User: The target is the ribonuclease P protein component from Negativicoccus succinicivorans.

Target sequence: MHELKKADRITQGYEYRRVYQHGRAVIANRLVLYVLPRQGEPTRVGFVTGKKVGNAVARNRARRLLREAYRLHRPQLKPGYHLVLVGRKRLAQASYAEAERDLLYVLRRAKLLQC

Starting nanobody: QVQLVESGGGLVQAGGSLRLSCAASGRFDSILAMAWFRRAPGKEREFVAAINRIMESVYYTDSVKGRFTISRDHAKNTVSLQMNSLRPEDTAVYYCAANMAGGLREEFFTSWGQGTRVTVSA

Co-folded model of the target and the binder:
């Protein structure tokens, strides 16, 4: 399976703020994808779940769903982007299939998938 | 289809305070950012403050930092701009704006209110 390394992730607060401030978003029922072009760089991702998702258990489950779905589809992504995947309230109760469906939807809408 | 209605503008002396409010109605579940812009007489519209609805982060233009505070009332789906230590150069029409893109570039804002006038006298 495809491992997410530290180099594949954004981790610093300023990186998240830059993506939120200058990027654009694609919304699905259970998640939001923020996209910031970073030409010449590998694609990196951050995962966020807020209080609206639920308690710590719910937020951890939601984050794992985002990370697992992303990890399995990462090989199909174009390079050159900083991404943030934000879990919405409904993600806490989602199946993996539902989370994956929403992820693929936002990736296609953002034109991030290699053909 | 989001409708935005501003209120709270008026005339105030320099050093005074005003609180602007912006009520959103319609399909506001898809709003990702709400912002205040302003246009002074003879000038182009400029960004003042914004709040990211999902991340709850706030942003300010430099000239208002420490004086203005943007906040969101989640229950009433309103955004407010508390304006303290007002100066004559803050005189402008203030516009509430919303977008579904989440970024803060003006071109991302597709829903706009009619504006509320703020006049700060010397």
């Amino acid at each position: 399976m495809h491992e997410l390394k530290k180099a594949d992730r954004i981790t610093q607060g300023y990186e998240y703020r830059r993506v939120y401030q200058h990027g654009r978003a694609v919304i699905a029922n259970r998640l939001v994808l923020y996209v910031l072009p970073r030409q010449g760089e590998p694609t990196r991702v951050g995962f966020v779940t807020g209080k609206k998702v639920g308690n710590a258990v719910a937020r951890n489950r939601a984050r794992r769903l985002l990370r697992e779905a992303y990890r399995l589809h990462r090989p199909q992504l174009k390079p050159g982007y900083h991404l943030v995947l934000v879990g919405r309230k409904r993600l806490a109760q989602a199946s993996y299939a539902e989370a994956e469906r929403d992820l693929l939807y936002v990736l296609r809408r953002a034109k991030l998938l290699q053909c | 289809q989001v409708q935005l209605v501003e209120s709270g503008g008026g005339l105030v002396q320099a050093g005074g305070s005003l609180r602007l409010s912006c009520a959103a109605s319609g399909r506001f579940d898809s709003i990702l950012a709400m912002a205040w812009f302003r246009r002074a007489p003879g000038k182009e519209r400029e960004f003042v403050a914004a709040i990211n609805r999902i991340m709850e982060s706030v942003y300010y233009t430099d000239s208002v930092k420490g004086r203005f505070t943007i906040s969101r009332d989640h229950a009433k789906n309103t955004v407010s701009l508390q304006m303290n230590s007002l100066r004559p150069e803050d005189t402008a029409v203030y516009y509430c704006a919303a977008n579904m893109a989440g970024g803060l570039r003006e071109e991302f804002f597709t829903s706009w209110g009619q504006g509320t006038r703020v006049t700060v006298s010397a």

Reply: Every structure and outcome here is a computed prediction, and none has been measured in an experiment.

User: The first mutant is S30V/N52F/V58P/F108M. In the binder, S30 has no steady contact, N52 hydrogen-bonds to target Y34, V58 grazes target R17, and F108 rests on target G23. True or false: these swaps boost affinity.

Reply: False; predicted affinity falls sharply. The mutant has no reliable placement on the target, so its contacts cannot be read. Phenylalanine cannot make asparagine's side-chain hydrogen bond, and proline may distort CDR2, but no swap can be singled out. The start remains the parent sequence, the best design so far.

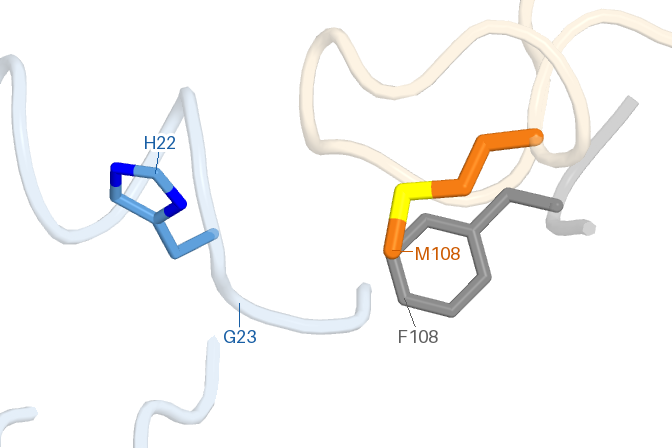
F108M is shown with target H22 and G23, the old side chain in gray, the new one in orange and the target residues in blue. Here and below, any dashes link polar atoms that lie close in one sampled model; the text follows the consensus of the predictions, so the two can differ.

User: In the binder's CDR3, M100 brushes target A25 and I27, and A101 shares a backbone hydrogen bond with that A25. Gain, loss or no change from M100F/A101L?

Reply: Essentially no change in predicted binding, so neither swap is kept. Binder F100 finds no steady partner, while L101 retains the bond. A link between backbones can plausibly survive a change of side chain.

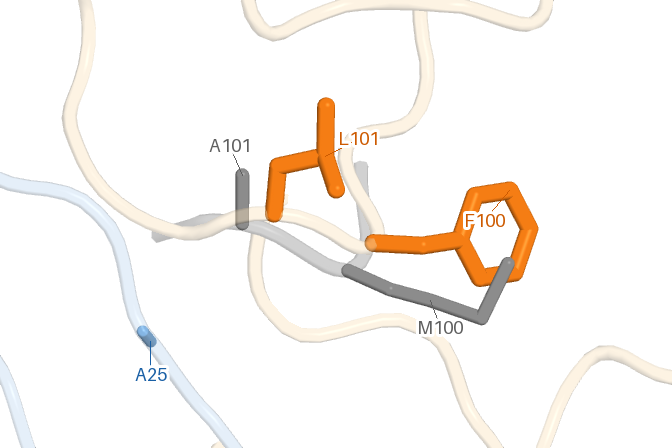
M100F and A101L are shown with target A25.

User: Binder M55, in CDR2, lies against target Y20, V48 and V86. Give me a call on M55V: keep, cut, or indifferent?

Reply: Keep; predicted binding improves greatly, and M55V enters the parent sequence. Valine still meets target Y20 and V86 but no longer reaches V48. A short, branched side chain probably fits this hydrophobic patch more easily than methionine and gives up less flexibility on binding.

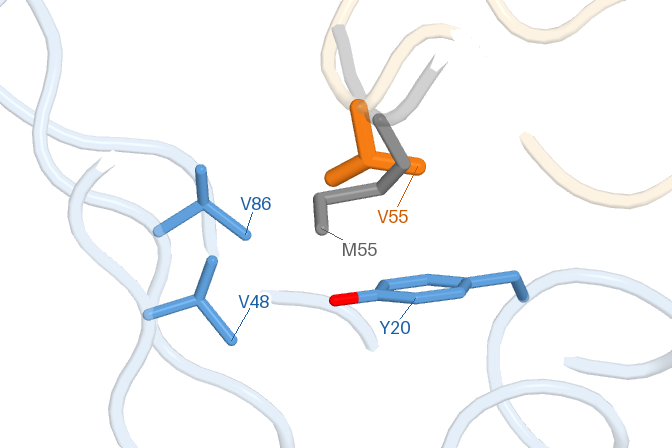
M55V is shown with target Y20, V48 and V86.

User: Binder N52 bonds to target Y34, and F108, in CDR3, now leans on target R24. Tighter or looser binding after N52F/F108E?

Reply: Much looser in the prediction, so both are dropped. Binder F52 trades the hydrogen bond for contact with target Y20, and E108 only skims target G23. Despite some new packing elsewhere, the salt bridge to target K52 and backbone bonds to target R17 and G23 disappear. Losing either the polar anchor or the aromatic ring could be responsible.

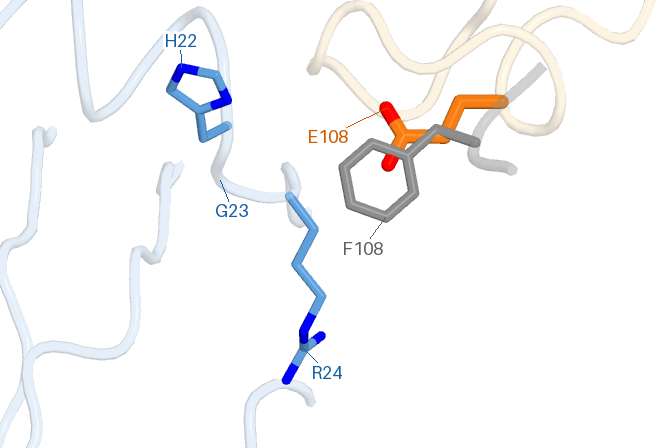
F108E is shown with target H22, G23 and R24.

User: Binder A101 and G103 hydrogen-bond, backbone to backbone, with target A25 and G23 respectively. True or false: A101D/G103A raises affinity.

Reply: False; computed affinity drops steeply, and the parent sequence stands. No dependable binding arrangement emerges. Where backbones run this close, there may be little room for a charge or an extra methyl group, though the two effects are not separated here.

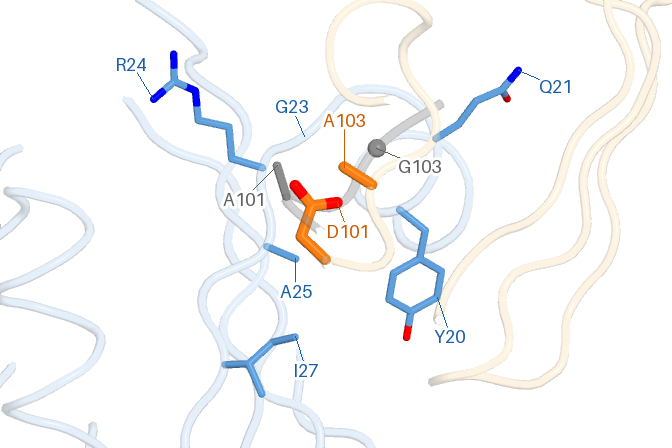
A101D and G103A are shown with target Y20, Q21, G23, R24, A25 and I27.

User: Binder V55 nestles against target Y20 and V86. Gain, loss or no change from V55W?

Reply: A large predicted loss, so valine stays. This swap alone leaves the binder without a credible docking position. Tryptophan is hydrophobic too, so size is the likely problem, consistent with valine outperforming the longer methionine.

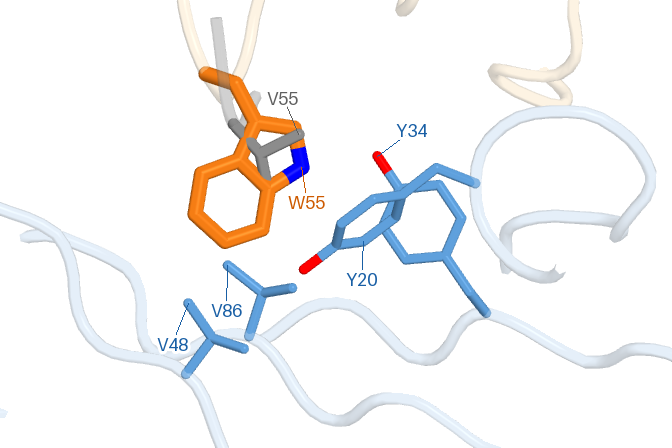
V55W is shown with target Y20, Y34, V48 and V86.

User: Binder I54, in CDR2, sits on target V32 and V86, while M100 has no stable contact. Keep, cut, or indifferent on I54L/M100P?

Reply: Indifferent; modelled binding is about flat, and the parent sequence is unchanged. Leucine covers the same two valines, as might be expected of isoleucine's isomer, and proline grazes target I27. The salt bridge to target K52 and backbone bonds to target G23 and A25 go, although binder A101 now packs against A25. The contacts do not explain why those losses cost so little.

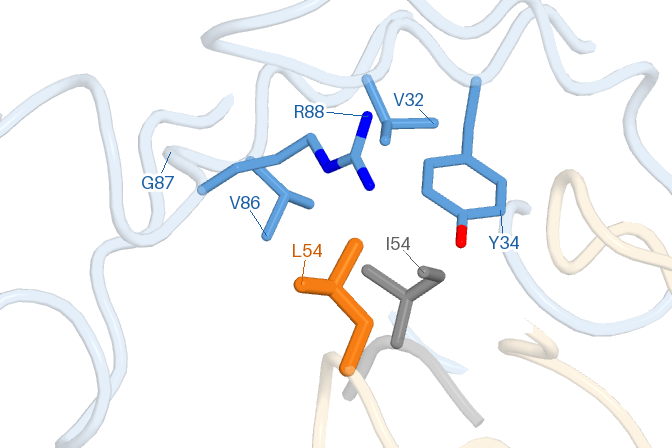
I54L is shown with target V32, Y34, V86, G87 and R88.

User: Binder L32, in CDR1, lightly touches target A25 and I27. Binder L104, in CDR3, rests on target Q21 and bonds to its backbone. Tighter or looser after L32W/L104W?

Reply: Far looser, by prediction, and both leucines stay. The complex is too uncertain to assign contacts. One or both bulky rings may crowd the interface and hold the loops away from the target.

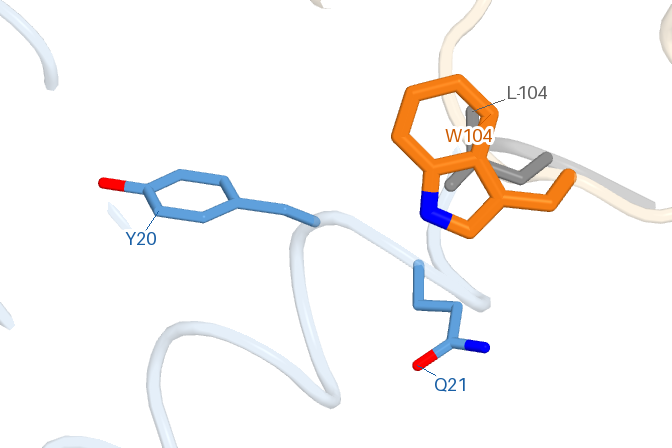
L104W is shown with target Y20 and Q21, the mutant overlaid on the parent sequence's pose.

User: Binder I54 contacts target V32 and V86, V55 contacts target Y20 and V86, G102 skims target G23 and A25, and F108 lies on target R24. True or false: I54V/V55I/G102A/F108M improves affinity.

Reply: False; predicted affinity goes down, and the mutant is set aside. Binder V54 keeps its partners, I55 adds target Y34, A102 makes a backbone hydrogen bond to that tyrosine, and M108 meets target A25. However, the binder shifts, losing the salt bridge to target K52 and backbone bonds to target R17 and A25. The new contacts apparently do not repay that displacement.

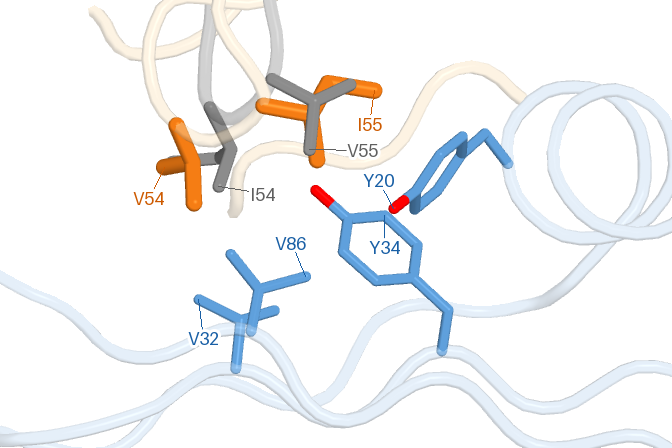
I54V and V55I are shown with target Y20, V32, Y34 and V86.

User: Binder M100 lacks a steady partner, and A101 pairs with the backbone of target A25. Gain, loss or no change from M100K/A101D?

Reply: A heavy loss in computed binding, so nothing carries forward. There is no trustworthy placement to inspect. A101D is a suspect because it appears in two poor mutants, whereas leucine there is tolerated. Burying a carboxylate against the target strand may be costly, but neither mutant isolates it.

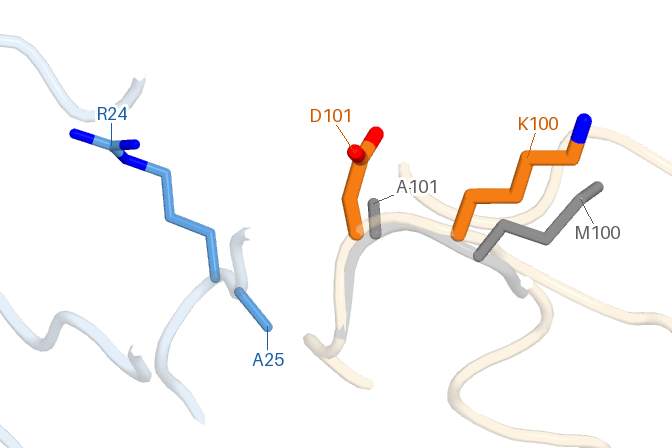
M100K and A101D are shown with target R24 and A25.

User: Binder E56, in CDR2, forms a salt bridge with target K52. Your call on E56D: keep, cut, or indifferent?

Reply: Indifferent; predicted binding holds about level, and the parent sequence retains E56. The shorter aspartate hardly reaches target K52, while binder R53 gains a backbone hydrogen bond to that lysine. Either the bridge contributes little or the new bond offsets it.

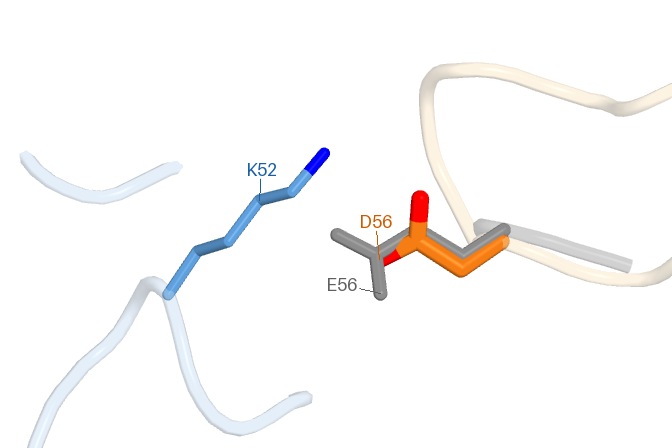
E56D is shown with target K52.

User: Binder R53, in CDR2, just brushes target K52, and A101 has its backbone bond to target A25. Tighter or looser after R53F/A101D?

Reply: Much looser, as modelled, so the pair is rejected. Binder F53 still only brushes the lysine, but D101 loses the backbone bond, and added packing on target I27 and Y34 does not rescue the mutant. That strengthens the inference that aspartate disrupts the pairing between CDR3 and the target strand.

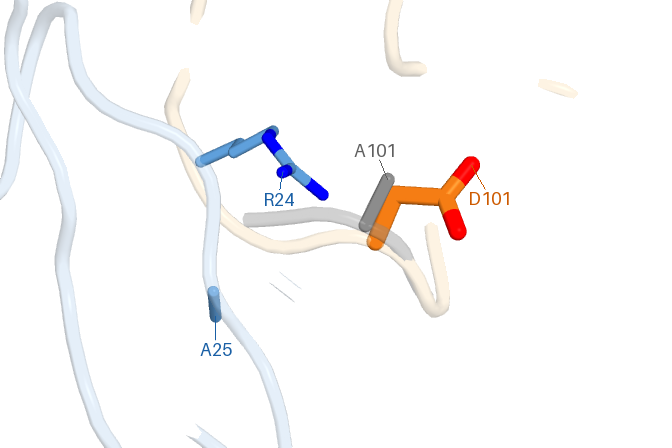
A101D is shown with target R24 and A25.

User: Binder Y59, in CDR2, lies across the target's helical R17 and Q21, and G103 bonds to the backbone of target G23. True or false: Y59S/G103L boosts affinity.

Reply: False; expected affinity falls a long way, and the parent sequence stays. The mutant finds no convincing position on the target. Serine removes a broad aromatic surface, and leucine adds bulk where the backbones meet, so either could do the damage.

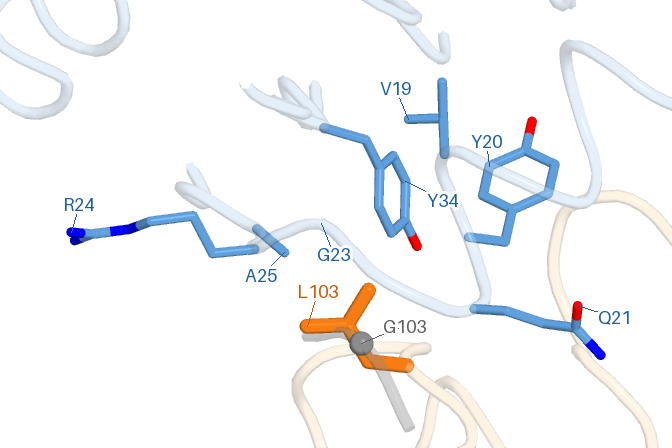
G103L is shown with target V19, Y20, Q21, G23, R24, A25 and Y34.

User: Binder I54 covers target V32 and V86, and Y59 covers target R17 and Q21. Gain, loss or no change from I54L/Y59W?

Reply: A predicted gain, and this mutant becomes the parent sequence. Binder L54 keeps the same partners, while W59 adds packing on target Y20 and a hydrogen bond to target Q21. Binder L32 also settles onto target I27, and the salt bridge to target K52 is lost. Tryptophan is the likelier contributor, since its larger ring spans more of the helix and carries an NH donor, but it is not tested alone.

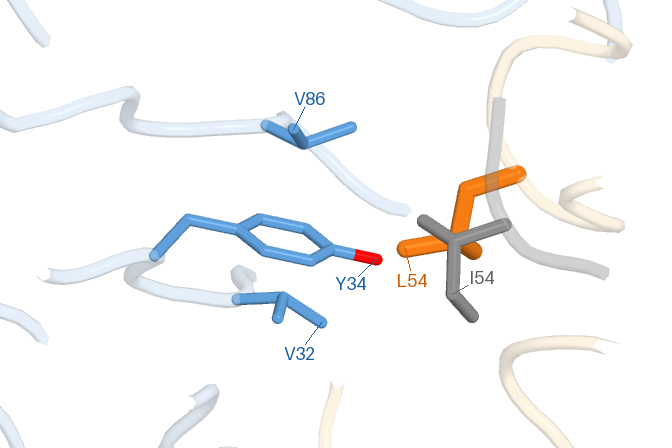
I54L is shown with target V32, Y34 and V86.

User: Binder R53 now sits near the like charge of target K52. Binder L54 rests on target V32 and V86, E56 grazes target K51, and F108 leans on target R24. Keep, cut, or indifferent on R53F/L54I/E56D/F108W?

Reply: Keep; computed binding improves, and all four swaps enter the parent sequence. Binder W108 spreads over target H22, G23 and R24, and the restored I54 adds target Y34. Binder F53 and D56 only skim target K52. Broader aromatic packing and relief of charge repulsion are both plausible causes. The presence of R53F here also points toward A101D as the trouble in their earlier pairing.

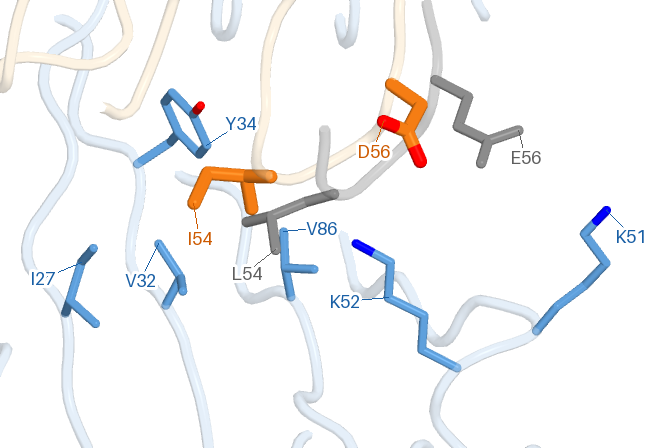
L54I and E56D are shown with target I27, V32, Y34, K51, K52 and V86.

User: Binder L32 touches target I27, and V58 has a backbone bond to target R17. Binder W59 spans target R17, Y20 and Q21, and W108 spans target H22, G23 and R24. Tighter or looser after L32N/V58I/W59Y/W108F?

Reply: Far looser in the prediction, so none is adopted. Binder N32 scarcely reaches target I27, and I58 has no steady contact. Binder Y59 keeps only its packing on target Q21, F108 misses target H22, and the backbone bond to target G23 also goes. Smaller rings and a polar replacement for leucine probably thin the interface in several places at once.

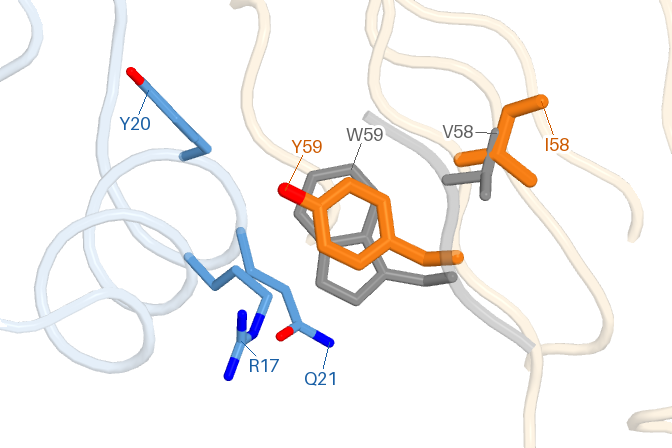
V58I and W59Y are shown with target R17, Y20 and Q21.

User: Binder L32 rests on target I27, and I54 on target V32, Y34 and V86. True or false: L32G/I54R increases affinity.

Reply: False; modelled affinity drops sharply, and the parent sequence holds. Binder G32 loses steady contact, while R54 packs only against target V32 and brings its positive charge near target R88. Hydrogen bonds to target Q21, G23 and A25 are lost too. Reduced hydrophobic cover and charge repulsion are the likely reasons.

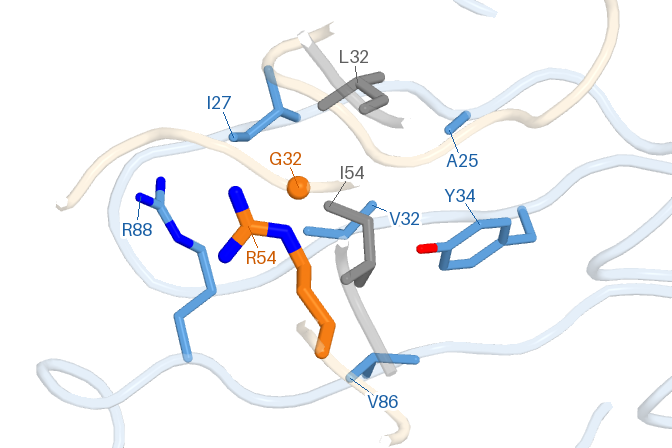
L32G and I54R are shown with target A25, I27, V32, Y34, V86 and R88.

User: Binder G103 pairs with the backbone of target G23. Gain, loss or no change from G103K?

Reply: A large loss in predicted binding, so glycine stays. Lysine lies against target G23 and R24, but the backbone bond is gone, and binder W108 loses its packing on target H22, G23 and R24. A side chain here seems to obstruct the loop's close approach, which also fits the poor mutants carrying alanine or leucine at this position.

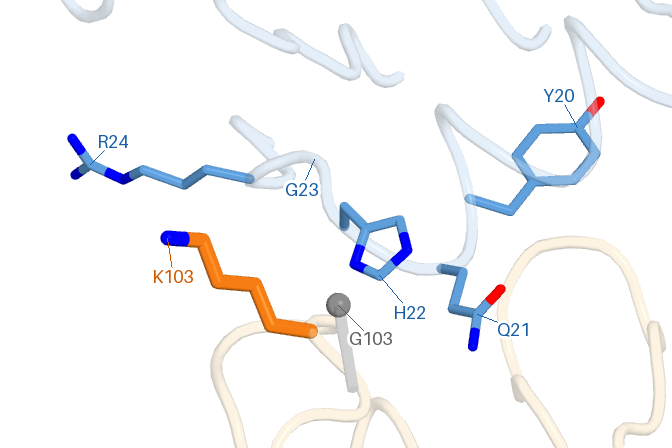
G103K is shown with target Y20, Q21, H22, G23 and R24.

User: Which design is best overall, and what does this target want from a binder?

Reply: The best carries R53F/M55V/E56D/Y59W/F108W relative to the start. It is predicted to bind far better, with a confidently modelled interface.

Final sequence: QVQLVESGGGLVQAGGSLRLSCAASGRFDSILAMAWFRRAPGKEREFVAAINFIVDSVWYTDSVKGRFTISRDHAKNTVSLQMNSLRPEDTAVYYCAANMAGGLREEWFTSWGQGTRVTVSA

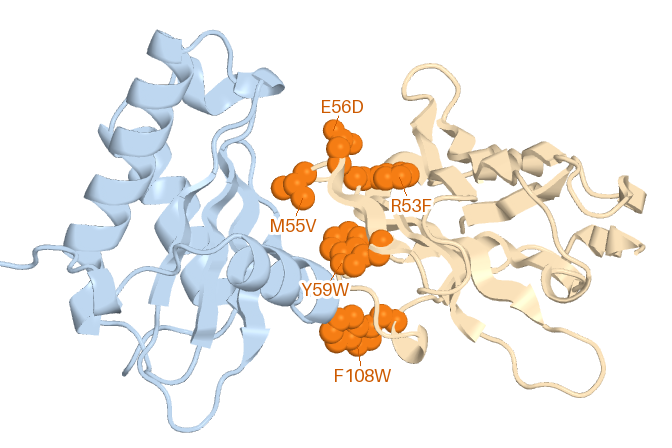
The whole final complex is shown with the target in pale blue, the binder in pale orange and the side chains that differ from the start as orange spheres.

The predictions favor aliphatic side chains against the target's hydrophobic strand surface. The clearest case is a compact valine at binder position 55, against target V86 and the helical Y20. Isoleucine or leucine at binder 54 covers target V32 and V86, and leucine at binder 32 meets target I27. Large rings appear to belong elsewhere, with binder W59 along target R17, Y20 and Q21 and binder W108 over target H22, G23 and R24, although both arrive alongside other swaps.

They also favor preserving the hydrogen bonds from binder N52 and V58 to target Y34 and R17, and the backbone pairing of binder A101, G103 and L104 with target A25, G23 and Q21. That pairing seems to need glycine at 103 and an uncharged residue at 101. The salt bridge to target K52 looks dispensable.

The binder swaps most clearly to avoid are V55W and G103K, each predicted to be very damaging alone. Combined mutants also argue against aspartate at 101, phenylalanine at 52, arginine at 54, and replacing the leucine at 32.